Engineer: The target is the 23S rRNA (cytidine1920-2'-O)/16S rRNA (cytidine1409-2'-O)-methyltransferase from Actinomycetes, possibly just one domain.

Target sequence: MLPALARCAAPDADLVLMVKPQFEVGKERLGSGGVVRSPELRAEAVREVARRAGELGLGVRGVTASPLPGPSGNVEYFLWLRAGAPELDPADVDRAVAEGPR

Starting minibinder: DKEEEELFKLIAKLAAYMVKENKSDKMEYLGDNVFIFYDDDDDGIEAVVIRPKKSSGLKKILLEEAKKYPDYEEIVN

The predicted pose of the binder on its target:
Amino acid sequence: MLPALARCAAPDADLVLMVKPQFEVGKERLGSGGVVRSPELRAEAVREVARRAGELGLGVRGVTASPLPGPSGNVEYFLWLRAGAPELDPADVDRAVAEGPR
Amino acid sequence: DKEEEELFKLIAKLAAYMVKENKSDKMEYLGDNVFIFYDDDDDGIEAVVIRPKKSSGLKKILLEEAKKYPDYEEIVN
């Protein structure tokens, strides 16, 4: 999905991308009901998506937790991406996880 | 920038409530170079693509879209 979105966006476009940790971690790391309960695993998922975005030339303008849980109760996040923005700041991920649900 | 932070939170809230309403369209155009992409394989919005020619117009577009939702006050506050 992300490479296709990057191709469709204009060079000066912003992307706000939803990160779904339950789809970024291995099945062995999922809690009961398919929920990623570990804040560290959720942060890792966000960092991995941001890393992939960086490989496409997209930096990070912001990170925030979604105000609503996913269908199974997973905490999800948004990344604000733009060509030329700085690399993801790990402190911003930690803040989003800490200030978000749970 | 404080204005950018407020805008990002408005975008995130709107996107979250659009997912809650279970939109079925693959792409929605909100005007002024704002596109919403849905991923119905994985439960709703995958990305919001924004190409604002004027940054001041984006907030108006998002607020007008938010009015379509019964959760308007939660989205804008």

Analyst: All structures and binding effects here are predictions, not measurements, and may be mistaken.

Engineer: What do the binder replacements A15F and I45W do?

Analyst: Predicted binding is much stronger, and this design becomes the baseline. In the binder's first helix, F15 meets target F78 as alanine did, plausibly adding aromatic surface. Loop residue W45, like isoleucine, only grazes target M18. Neither replacement can be credited alone.

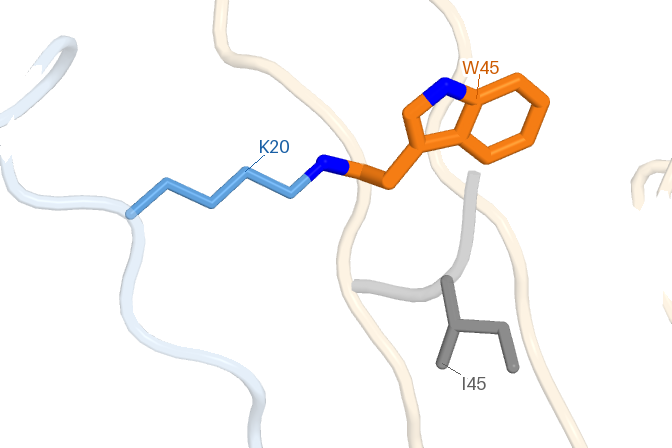
I45W near target K20, with the old binder overlaid on the new pose; old side chains are gray, new ones orange and target residues blue. Throughout, dashed lines are the polar contacts of just the one model drawn; the discussion ignores those that don't recur across predictions.

Engineer: And E46V, V49I and S56K?

Analyst: Predicted binding is reduced. On the binder's third strand, V46 gives up a faint contact with target K20 and only brushes target V16 and L17. Position 49 stays marginal and 56 stays clear, so the contacts explain little.

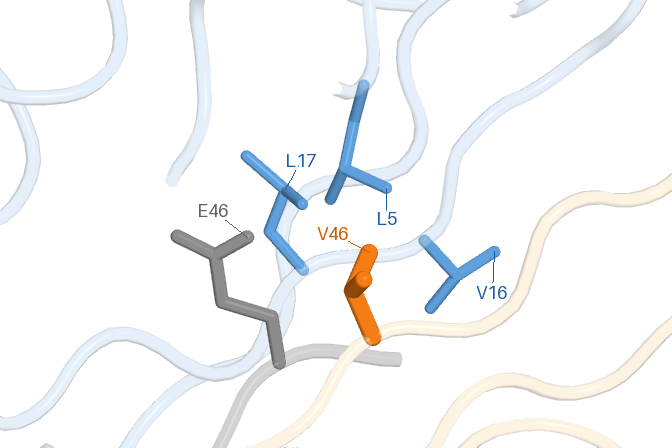
E46V with target L5, V16 and L17, the old binder overlaid.

Engineer: How about S24G, R51G, L63I and E65R?

Analyst: Predicted binding improves, and all four carry forward. Only binder position 51 touches the target, skimming A13 before and after. The binder's neighboring P52 gains packing against target A10, perhaps because glycine frees the loop, but the cause is uncertain.

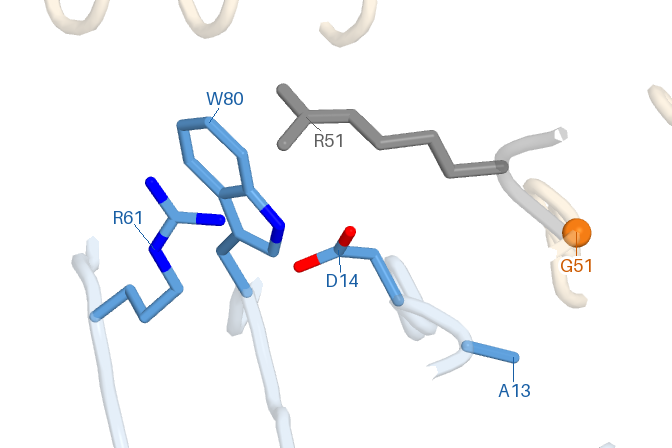
R51G with target A13, D14, R61 and W80.

Engineer: What happens with A12E, F37I and V48W?

Analyst: Predicted binding is far weaker, with no reliable placement of the binder. In the baseline, its A12 rests on target F78, F37 on target L5, and V48 pairs its backbone with target V16. A buried charge, a lost ring or excess bulk could each be responsible.

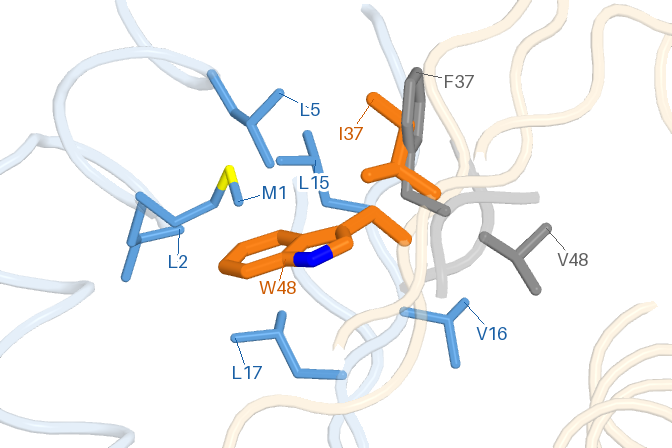
V48W and F37I with target M1, L2, L5 and L15 to L17.

Engineer: What about K13N with F15P?

Analyst: Predicted binding drops sharply, and the binder's position is again uncertain. Its K13 lay against target P67, and F15 against target F78. Proline removes the aromatic ring and lacks the backbone NH a helix needs, making it the likelier culprit.

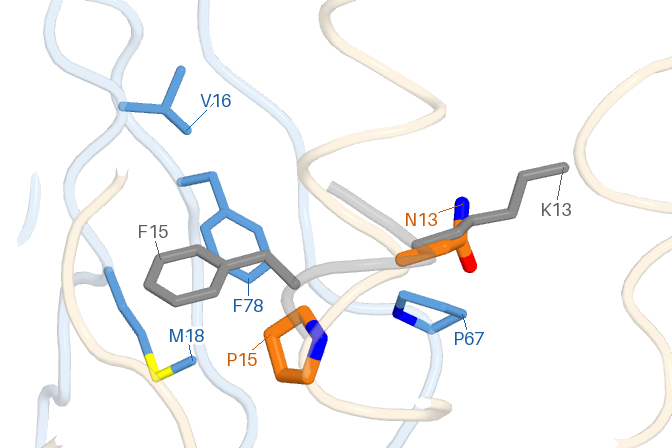
F15P and K13N with target V16, M18, P67 and F78.

Engineer: Suppose the design has F8E, F37V and E46A.

Analyst: Predicted binding is greatly reduced. Binder F8 covers target G62, V63, T64, F78 and W80. Glutamate hydrogen-bonds to T64 and the V63 backbone but leaves F78, probably a poor trade on this largely nonpolar patch. Binder V37 loses target L5, while A46 keeps its backbone bond to target M18 but cannot form the salt bridge to target K20.

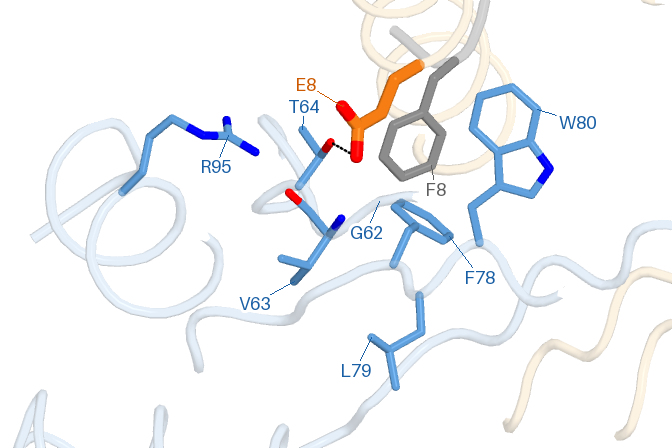
F8E with target G62 to T64, F78 to W80 and R95.

Engineer: And K13W, Y38F and K54R?

Analyst: Predicted binding is weaker. Binder W13 keeps lysine's contact with target P67, and position 38 stays off the interface. Binder R54, unlike the lysine, approaches target R82, where like charges may repel. Binder F37 also loses target L5.

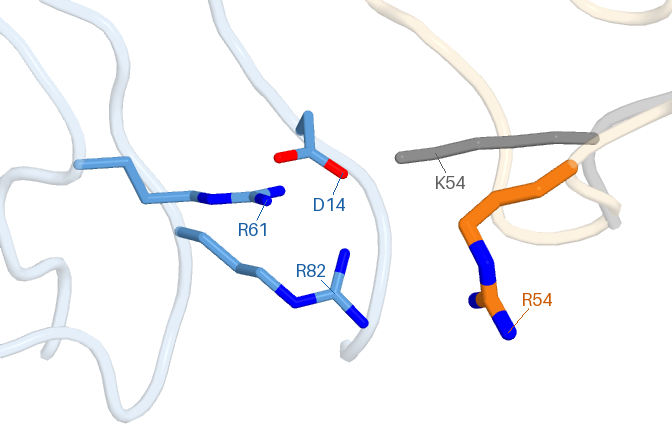
K54R with target D14, R61 and R82.

Engineer: What comes of K13R, V49I and G57D?

Analyst: Predicted binding is stronger, giving a new baseline. Binder I49 packs against target A9, which valine only brushed, R13 retains target P67, and D57 makes no lasting contact. Binder D43 also gains target F23. The longer isoleucine may help, though it appeared earlier in a design predicted to be weaker.

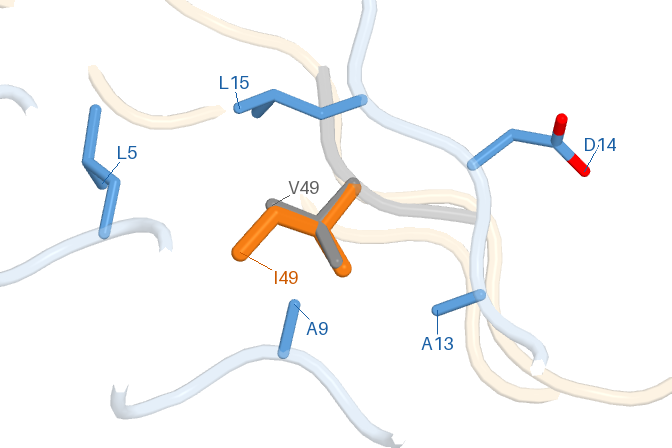
V49I with target L5, A9 and A13 to L15.

Engineer: How do A16W, V19I, V48N and P52R fare?

Analyst: Predicted binding is much weaker. Binder A16 nestles among target P67, L68 and F78; tryptophan bonds to the L68 backbone and reaches P69 but leaves P67 and F78, suggesting it is too large. Binder I19 and N48 preserve the old contacts. Binder R52 trades packing on target D12 for a salt bridge to D14, uncomfortably near target R82.

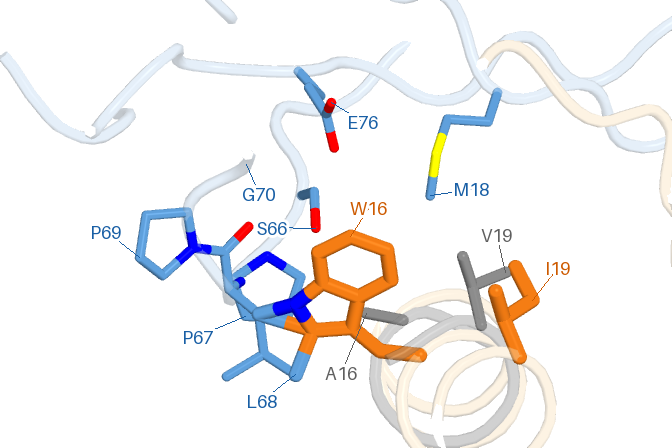
A16W and V19I with target M18, S66 to G70 and E76.

Engineer: What of F8I, K9Y, F15H and I49V?

Analyst: They greatly reduce predicted binding. Binder I8 keeps phenylalanine's partners, and H15 keeps target F78 while adding M18, but both offer less nonpolar surface, which may matter. Binder Y9 hardly reaches target T64, where lysine packed, and V49 loses target A9.

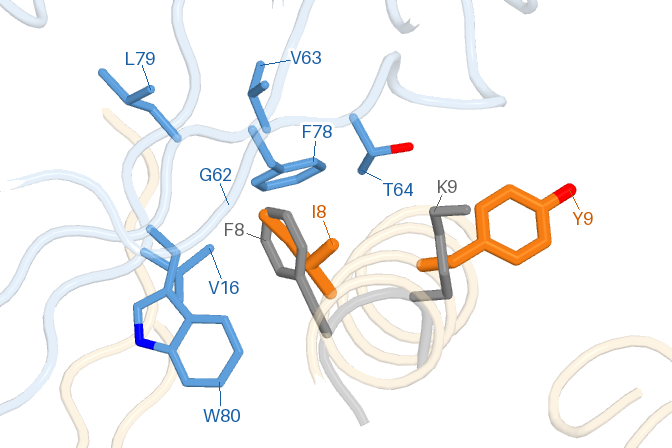
F8I and K9Y with target V16, G62 to T64 and F78 to W80.

Engineer: And E4R, F15L, Y17R and V48K?

Analyst: Predicted binding falls steeply. Binder E4 forms a salt bridge with target R61, whereas arginine sets like charges together. Binder K48 loses the backbone bond to target V16, probably loosening the strand pairing. Binder L15 and R17 still reach target F78 and L68, respectively.

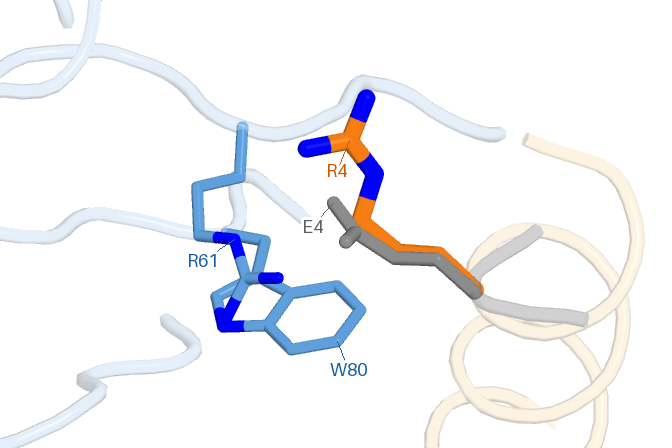
E4R with target R61 and W80.

Engineer: What does K9I with E46I do?

Analyst: Predicted binding is far weaker. Binder I9 lies against target T64 as lysine did. Binder I46 loses both the salt bridge to target K20 and the backbone bond to target M18, the more plausible explanation.

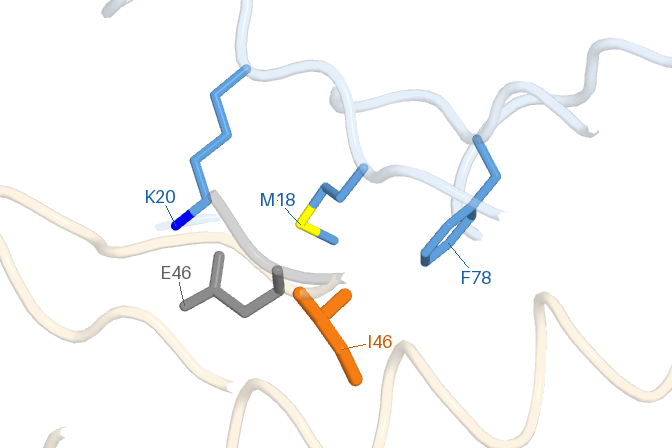
E46I with target M18, K20 and F78.

Engineer: How about K9L, E46V and E64K?

Analyst: Predicted binding is reduced. Binder L9 keeps target T64, and position 64 remains away from the target. Binder V46 now contacts target L5 and L15, while binder W45 takes over the backbone bond to target M18. The strand seems to slip, and the salt bridge to target K20 is gone.

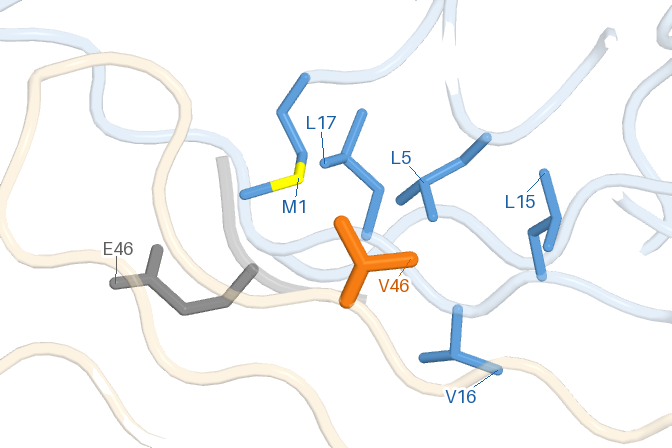
E46V with target M1, L5 and L15 to L17, the old binder overlaid.

Engineer: What follows from V19R, D43Y and G44W?

Analyst: Much weaker predicted binding. Binder R19 keeps target M18 and gains a salt bridge to target E76, but sits near target K20, where repulsion may offset that. In the binder's loop, Y43 retains target F23, and W44 keeps its backbone bond to target K20 while adding M1. Losing glycine's flexibility could also cost.

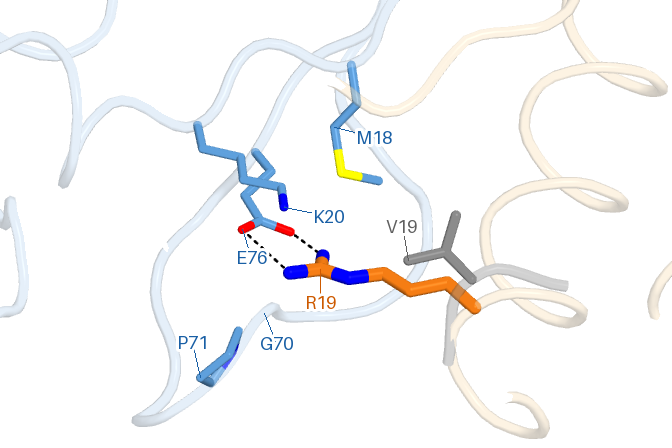
V19R with target M18, K20, G70, P71 and E76.

Engineer: And K9Q, F37Y, G44K and E46L?

Analyst: Predicted binding is greatly reduced. Binder Q9 hydrogen-bonds to target T64 instead of packing there, and Y37 shifts from target L5 to M1. Binder L46 stays paired with target M18, but target K20 loses both its salt bridge and its bond to the binder's backbone at 44, probably an important loss.

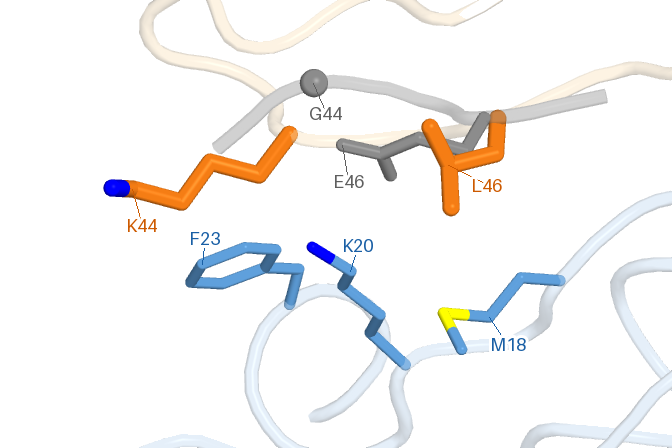
E46L and G44K with target M18, K20 and F23.

Engineer: What about A16S, D39Y, E46I and I49F?

Analyst: Predicted binding is weaker. Binder Y39 gains target M1, and F49 swaps target A9 for D14, V16 and W80. However, binder S16 loses target F78, and I46 exchanges its bonds to target M18 and K20 for packing on L17. The added packing apparently does not compensate.

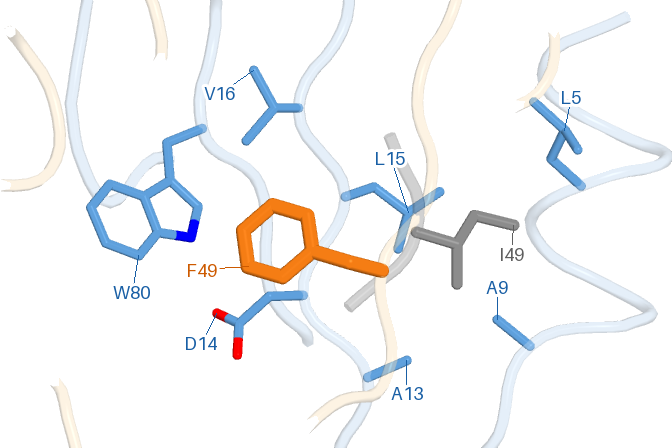
I49F with target L5, A9, A13 to V16 and W80.

Engineer: How do E4D, K9E and I50V turn out?

Analyst: Predicted binding is reduced. Binder D4 keeps the salt bridge to target R61, and V50 the backbone bond to target D14. Binder E9 hydrogen-bonds to target T64 in place of lysine's packing, and binder D43 loses target F23. These modest changes offer no clear cause.

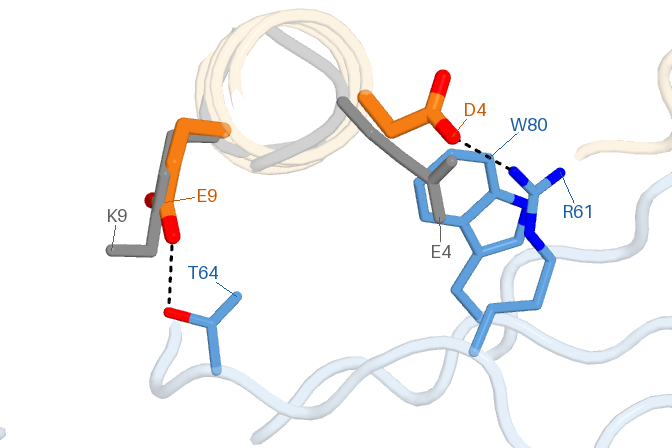
E4D and K9E with target R61, T64 and W80.

Engineer: Which design is best overall?

Analyst: The baseline carrying K13R, A15F, S24G, I45W, V49I, R51G, G57D, L63I and E65R. Its modelled interface is confident, and predicted binding is much stronger than at the start.

Its sequence: DKEEEELFKLIARLFAYMVKENKGDKMEYLGDNVFIFYDDDDDGWEAVIIGPKKSSDLKKILIERAKKYPDYEEIVN

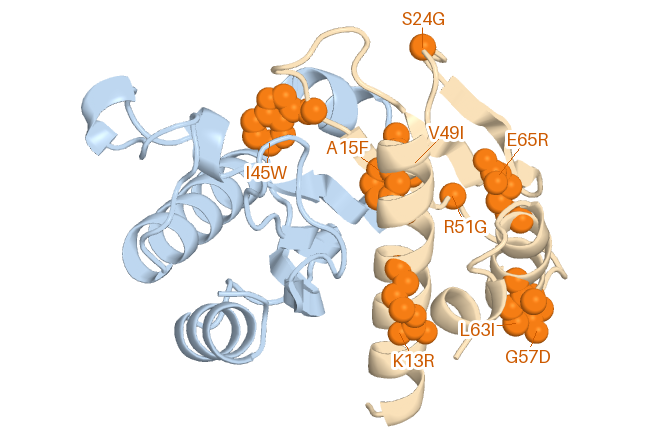
The whole final complex, target pale blue and binder pale orange, with side chains that differ from the start as orange spheres.

Engineer: So what does this target want from a binder?

Analyst: The predictions favor a helix lying across the target's F78 and W80, plus a strand whose backbone at binder positions 46, 48 and 50 pairs with target M18, V16 and D14.

On the binder's helix, they favor phenylalanine at 8 and 15, small alanines at 12 and 16, and glutamate at 4 facing target R61. Elsewhere in the binder, they favor flexible G44 and acidic E46 at target K20, valine at 48, and nonpolar F37, W45 and I49 against the target's N-terminal region and L17.

They disfavor proline in the helix, bulk at its alanines, charge at 8 or 12, uncharged residues at 46, and positive charges near target K20, R61 or R82. Since replacements always came in groups, each individual preference remains an inference.